Side-chain preferences of a minibinder against an HU domain-containing protein

An isoleucine near the N-terminus of the target, on a helix it shared with a valine and an arginine, was the landmark of the site examined here. The target was an HU domain-containing protein from a Candidatus Aminicenantes bacterium, possibly a single domain of it, and the binder was a helical minibinder of 78 residues. All structures and binding effects described below were predicted by computation, and none was measured.

Target sequence: MAEEVNAIRAYTPRVEQGKTVEIEDVAALIAGRTTFNGGAVVNLIWELRESITFYALAGRPVHLKGLGTFSPRIDKDGVFSLNYRPDKWLKSELNVKSKFKGNVVNKDMIGQPVTEMIKRWNQEHPDDTIKIKKK

Starting binder sequence: SYAEEIVEVQMESGGFPAVVDAVGELLAEDPDLYREVRDILRRRARTSRLARRILRALQRAYRRHRRLLRREQRRERQ

Predicted complex (target, then binder):
């Protein structure tokens, strides 16, 4: 018998991830929009990597206005990592009406309660329904 | 157990915010089940950054949905 979490797994909205873009593809995009050649862009990105690492090793966050902040972290086992906090500008741009061009799975479930996911599960799986608990 | 299944769905998603929020909504109606899920996540958080992140997000989502549920229940009685 299906459970409520099965409906959550099936019908929660999510971005369908496309193929990963690599540094060379980013560089080609930038080069096509600017006077920089792609090789120079790749080198700049690698130098940015080195710079962020240099400051993180000194315990210093790097704030890149418009992109976000990279902050060094240490866990309880002494393992260092970087935390990335996206700048507000990026979130705002992603949410500009009609700019998102990717695919959202279960788009019609945006803003819907779990009870609507359960109803949809029961409609689509009549042989394996979820009991609706009423109190 | 159902609590373990709920933990696994969240882990499978990589702690995706929409999934964790939906689980929080589900568990707001069943505080005993919430505590089971929370306890499993606490044990896994000892060795998993993902489980720790999910635990924090779930606690926030659960508390938010508990507050919403209580407010709606009061309005329905008024």
């Amino acid at each position: 018998m299906a459970e409520e979490v099965n409906a959550i797994r099936a019908y929660t909205p999510r971005v369908e991830q496309g193929k990963t873009v690599e540094i060379e593809d980013v560089a080609a995009l930038i080069a096509g929009r600017t006077t920089f050649n792609g090789g120079a862009v790749v080198n700049l990105i690698w130098e940015l990597r080195e710079s962020i690492t240099f400051y993180a090793l000194a315990g210093r966050p790097v704030h890149l206005k418009g992109l976000g902040t990279f902050s060094p972290r240490i866990d309880k086992d002494g393992v260092f990592s970087l935390n990335y906090r996206p700048d507000k500008w990026l979130k705002s741009e992603l949410n500009v009406k009609s700019k998102f061009k990717g695919n959202v799975v279960n788009k019609d479930m945006i803003g819907q309660p779990v009870t609507e996911m359960i109803k949809r599960w029961n409609q689509e799986h009549p042989d394996d329904t979820i009991k609706i608990k009423k109190k | 157990s159902y609590a373990e299944e709920i933990v696994e769905v969240q882990m499978e998603s990589g702690g995706f915010p929409a999934v964790v929020d939906a689980v929080g909504e589900l568990l707001a109606e069943d505080p005993d089940l919430y505590r089971e899920v929370r306890d499993i996540l606490r044990r896994r958080a000892r060795t998993s950054r993902l489980a720790r992140r999910i635990l924090r997000a779930l606690q926030r989502a659960y508390r938010r949905h508990r507050r919403l549920l209580r407010r709606e229940q009061r309005r329905e009685r008024q």

At the outset, that isoleucine, Ile8, lay against Ala22, Val23 and Leu26 of the binder's second helix. The binder's first helix covered target Val5 with Tyr2, Glu5, Ile6 and Val9, and its Glu12 formed a salt bridge with target Arg9. In each round, a script made substitutions in the best design so far, termed the reference, and the variant was compared with it.

The first round combined L26W and R46Q, and the variant underperformed in silico. Binder Leu26 had rested on target Glu4 and Ile8, whereas Arg46, in the third helix, had only grazed target Lys76. The variant could not be placed on the target with confidence. An indole may have been too bulky for the leucine's space, although the effects of the two substitutions could not be separated.

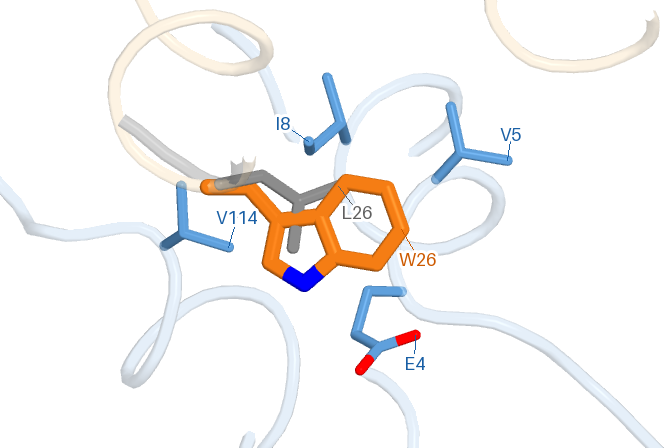
L26W overlaid on the reference pose near target Glu4, Val5, Ile8 and Val114, with the old side chain gray, the new one orange and target residues blue. The close-ups each come from a single predicted structure, whose polar contacts are dashed; the text goes by what most predictions agree on, which may be fewer bonds.

With E25I, in the second round, computed binding went down. Binder Glu25 had lain against target Pro113 and Val114 and hydrogen-bonded to the backbone of Val114. Isoleucine offered a nonpolar surface but no side-chain acceptor, and no reliable complex emerged, which suggested that the polar contact mattered.

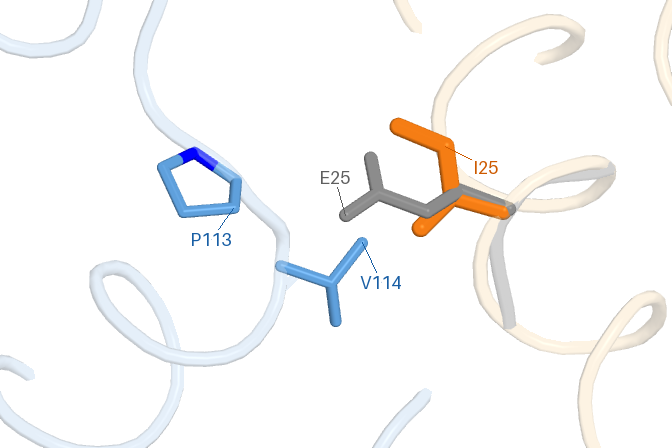
E25I overlaid on the reference pose, with target Pro113 and Val114.

Y2F, tried in the third round, was inferior by the score. Binder Tyr2 had packed against target Glu3 and Val5, with hydrogen bonds to Glu4 and to the backbone of Glu4 and Val5. Phenylalanine removed only the hydroxyl, yet the binding mode became uncertain. That group probably fixed the binder against the start of the target helix.

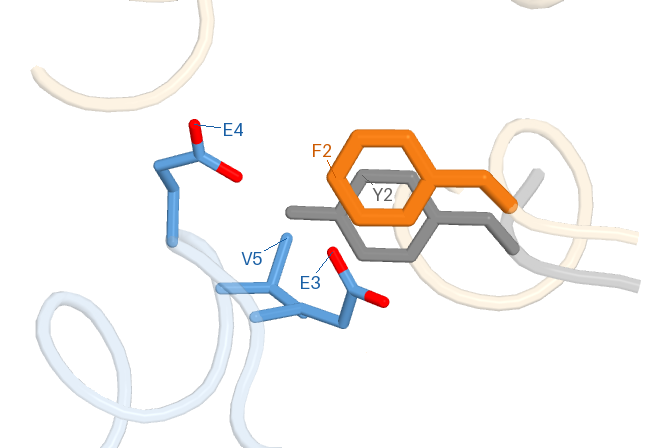
Y2F beside target Glu3, Glu4 and Val5.

The fourth round introduced V23W, which underperformed in silico. Binder Val23 had sat against target Ile8, and with tryptophan in its place the prediction settled on no dependable arrangement. A large, rigid ring presumably could not fit where the two helices met.

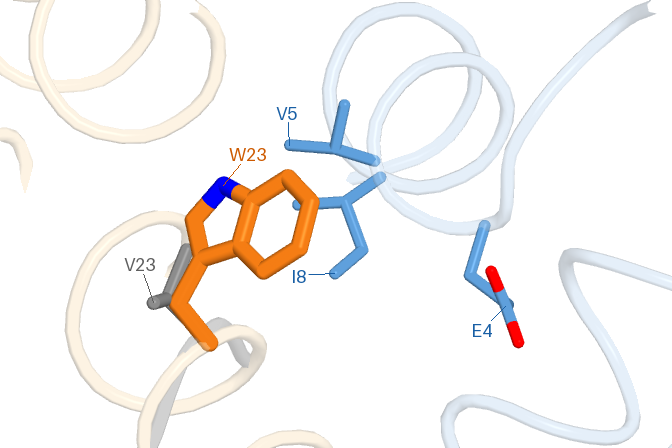
V23W overlaid on the reference pose, with target Glu4, Val5 and Ile8.

The fifth round paired V23Y with R46W, and computed binding went down. No trustworthy complex replaced the one in which binder Val23 met target Ile8 and binder Arg46 brushed target Lys76. Crowding by a second aromatic residue at position 23 was a plausible cause, but Trp46 might also have contributed.

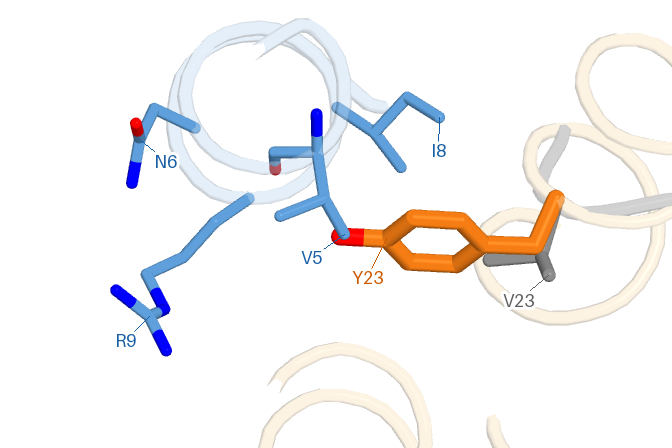
V23Y overlaid on the reference pose, with target Val5, Asn6, Ile8 and Arg9.

V9W followed in the sixth round and was inferior by the score. Binder Val9 had contacted target Val5 and Arg9, a setting suited to a compact nonpolar group. The tryptophan variant lacked a well-defined placement, perhaps because its ring held the helices apart. The starting design was still the reference.

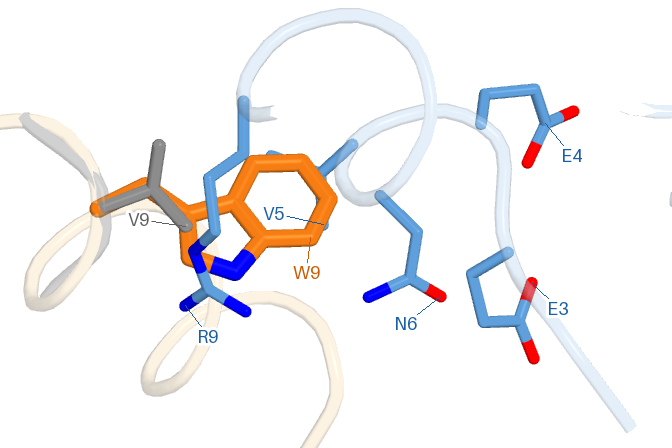
V9W overlaid on the reference pose, with target Val5, Asn6 and Arg9.

In the seventh round, V19H outperformed the reference in silico by a wide margin. Binder Val19 had touched target Thr12, whereas histidine packed against Ile8. Further contacts appeared between binder Phe16 and target Thr12, binder Ala18 and target Pro13, and binder Ala22 and target Met117. The longer side chain seemed to reach Ile8 and seat the second helix more fully. This variant became the reference.

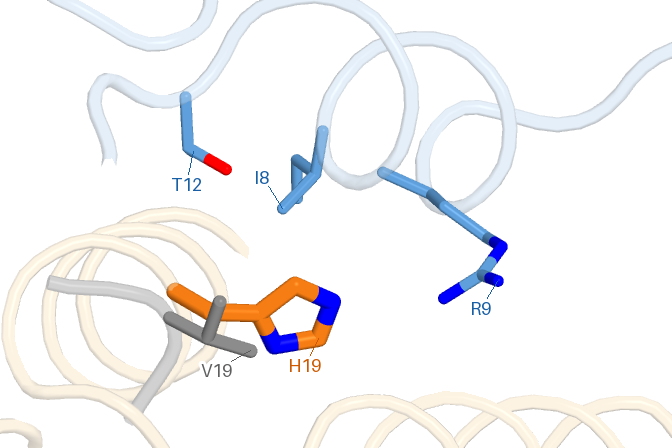
V19H among target Ile8, Arg9 and Thr12.

The eighth round tested V9S, and computed binding went down sharply. The packing of binder Val9 on target Val5 and Arg9 gave way to a complex too uncertain to interpret. Serine was small and polar where tryptophan had been oversized, so the position appeared to need a nonpolar group of moderate size.

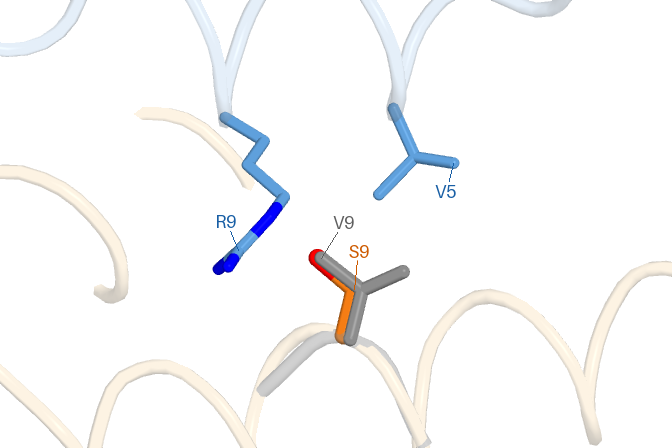
V9S overlaid on the reference pose, with target Val5 and Arg9.

S13E and F16D, made together in the ninth round, left computed binding essentially unchanged. Binder Ser13 had lacked a steady partner, but glutamate packed against target Arg9 and formed a salt bridge with it, and binder His19 also came to touch Arg9. In the binder's loop, Asp16 only skimmed target Thr12 and Pro13, where Phe16 had covered Thr12 and Arg14. Gains and losses might have cancelled, or both might have been small. Neither substitution was kept.

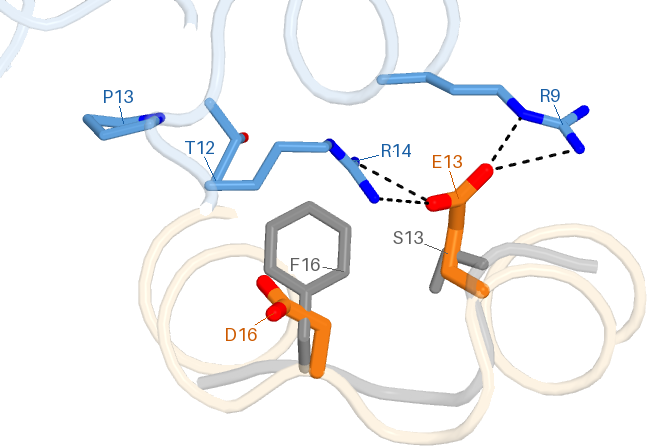
S13E and F16D with target Arg9, Thr12, Pro13 and Arg14.

The tenth round brought I6L, which proved inferior by the score. Both isoleucine and leucine at binder position 6 packed against target Val5, so the contacts did not account for the difference. The shape of the branched side chain may have mattered.

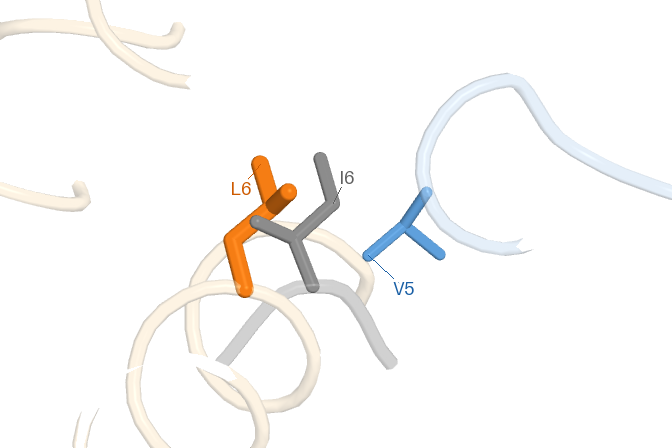
I6L next to target Val5.

F16S, in the eleventh round, was on a par with the reference by the score. Serine gave up the contacts of binder Phe16 with target Thr12 and Arg14 and made only a glancing one with Pro13. The aromatic ring thus seemed dispensable, and the salt bridge of the ninth round had probably had little loss to offset. The reference was retained.

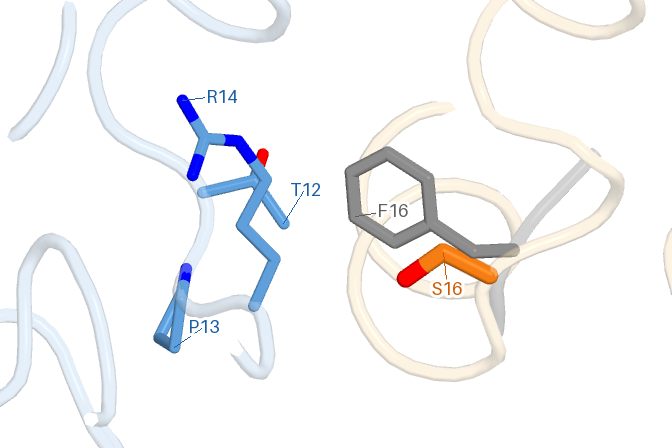
F16S near target Thr12, Pro13 and Arg14.

In the twelfth round, E29R made no appreciable difference in silico and was not adopted. Binder position 29 scarcely reached target Lys135 with either side chain. Indifference to a charge reversal was consistent with a position at the solvent-exposed rim.

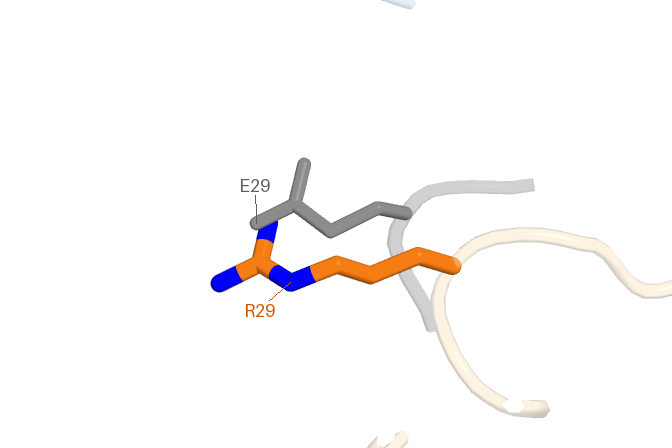
E29R, with no target residue close enough to be drawn.

A22K underperformed in silico in the thirteenth round. Binder Ala22 had packed against target Ile8 and Met117. Lysine kept both contacts, added Val114 and hydrogen-bonded to the backbone of Gln112, but binder Ala18 lost target Pro13 and binder Val23 lost target Ile8. The larger residue apparently gained its contacts by displacing its neighbours.

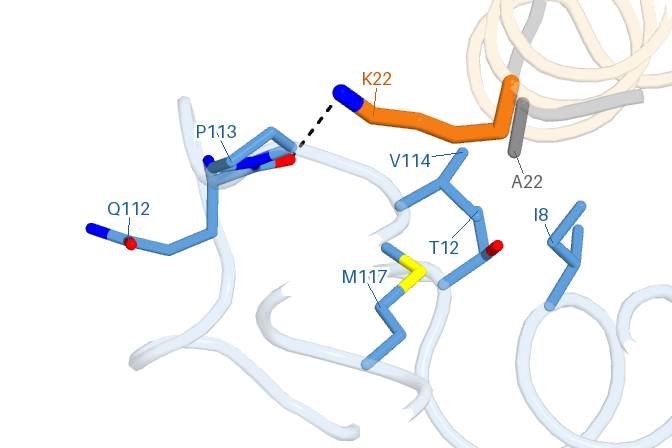
A22K with target Ile8, Gln112, Val114 and Met117.

The fourteenth round combined F16N and H19L, and the variant was far superior by the score. Binder Asn16 exchanged the phenylalanine's packing on target Thr12 and Arg14 for a hydrogen bond to the backbone of Pro13. Binder Leu19 kept the histidine's contact with target Ile8 and added Thr12. An amide suited an exposed loop carbonyl, and leucine suited the nonpolar patch beside it, but neither substitution was tested alone, so the credit could not be assigned. Both were carried into the new reference.

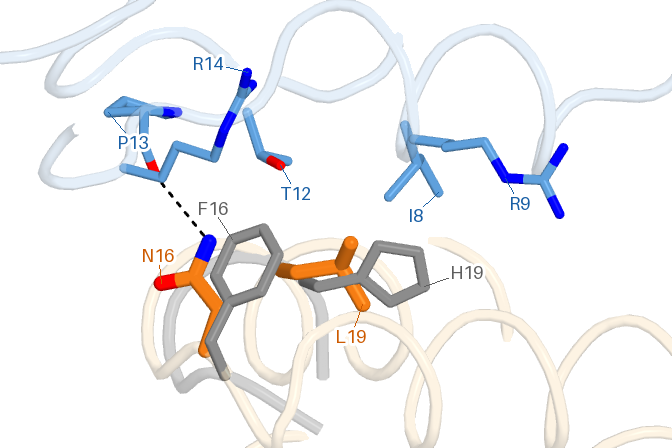
F16N and H19L with target Ile8, Thr12, Pro13 and Arg14.

The fifteenth round applied V9S to this reference, and computed binding went down steeply. This time the complex could be inspected, and binder Ser9 hardly reached target Val5 and Arg9, against which valine had packed. Lost nonpolar contact was therefore a likely explanation in both backgrounds.

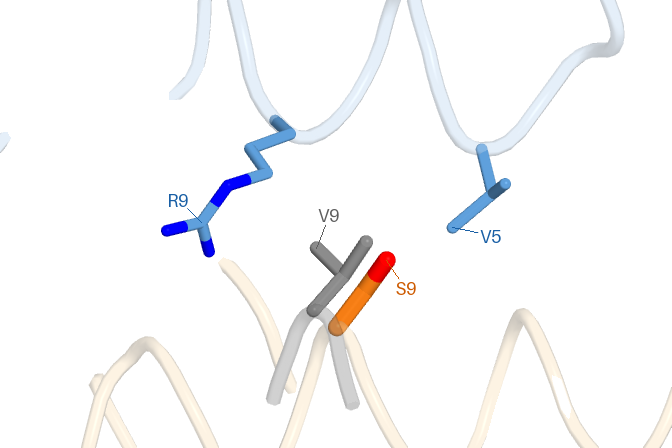
V9S facing target Val5 and Arg9.

S13A together with L19F, in the sixteenth round, was inferior by the score. Binder position 13 made no lasting contact as either serine or alanine. Binder Phe19 kept the leucine's contact with target Thr12 but lay against Arg9 instead of Ile8. Losing Ile8 was the likelier cause, since both improved references had reached it from position 19, although an effect of Ala13 was not excluded.

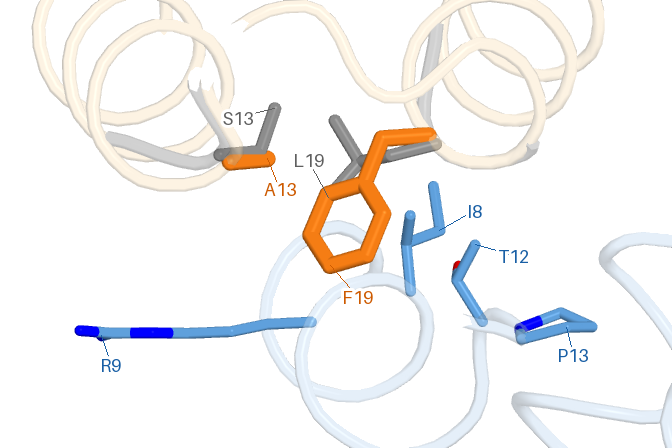
S13A and L19F with target Ile8, Arg9, Thr12 and Pro13.

In the seventeenth round, A22V underperformed in silico. Valine preserved the contacts of binder Ala22 with target Ile8 and Met117 and added Val114, while binder Arg49 came near the like charge of target Arg73. As with lysine, extra contact did not help, suggesting that the helix sat best with a very small residue here. Valine's weaker helix propensity might also have played a part.

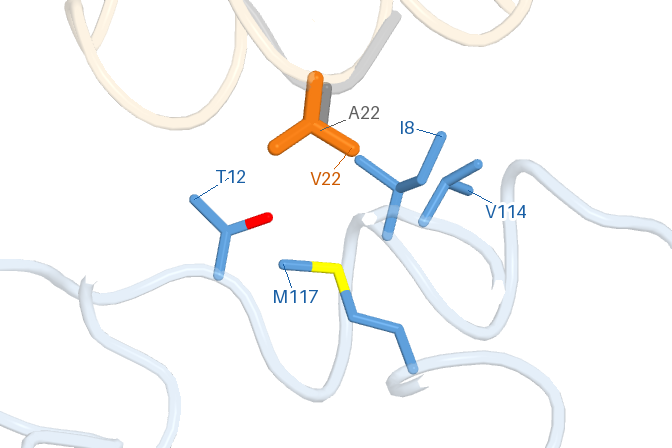
A22V among target Ile8, Thr12, Val114 and Met117.

The best design overall was that of the fourteenth round, which differed from the start by F16N and V19L, the latter reached by way of histidine. It was far superior to the starting design by the score, and its interface was predicted with confidence.

Final binder sequence: SYAEEIVEVQMESGGNPALVDAVGELLAEDPDLYREVRDILRRRARTSRLARRILRALQRAYRRHRRLLRREQRRERQ

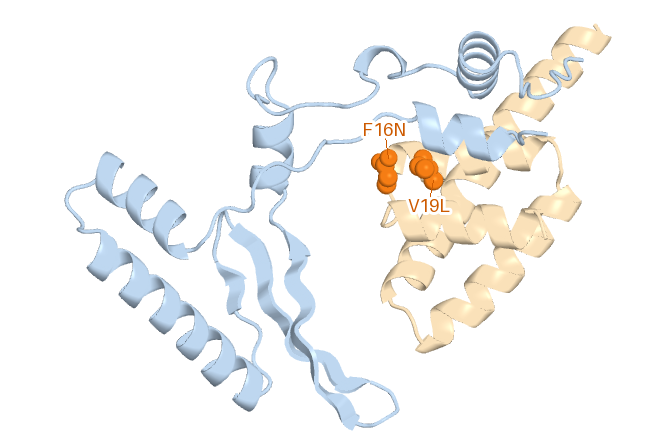
The final complex, with the target pale blue, the binder pale orange and the side chains that differ from the start as orange spheres.

Taken together, the predictions favored closely fitted aliphatic side chains along the target's N-terminal helix. Target Val5 and Arg9 were best served by binder Val9, with Ile6 also on Val5. Around target Ile8, the preferred set was a leucine at binder position 19 that also reached Thr12, an alanine at 22, a valine at 23 and a leucine at 26. Polar groups were favored where the target exposed its backbone, namely binder Tyr2 at Glu4 and Val5, binder Glu25 at Val114 and, less certainly, binder Asn16 at Pro13. The salt bridge from binder Glu12 to target Arg9 and a hydrogen bond from binder Arg49 to target Ser81 were present in the final model but untested.

The predictions argued against removing the polar groups at binder positions 2 and 25, enlarging Ala22, replacing Ile6 with leucine, or putting serine or tryptophan at 9. Large aromatic residues were also disfavored at 23 and, on the evidence of paired substitutions only, at 19 and 26. Charge changes at 13 and 29 brought no evident benefit, and additional contacts alone did not guarantee better computed binding.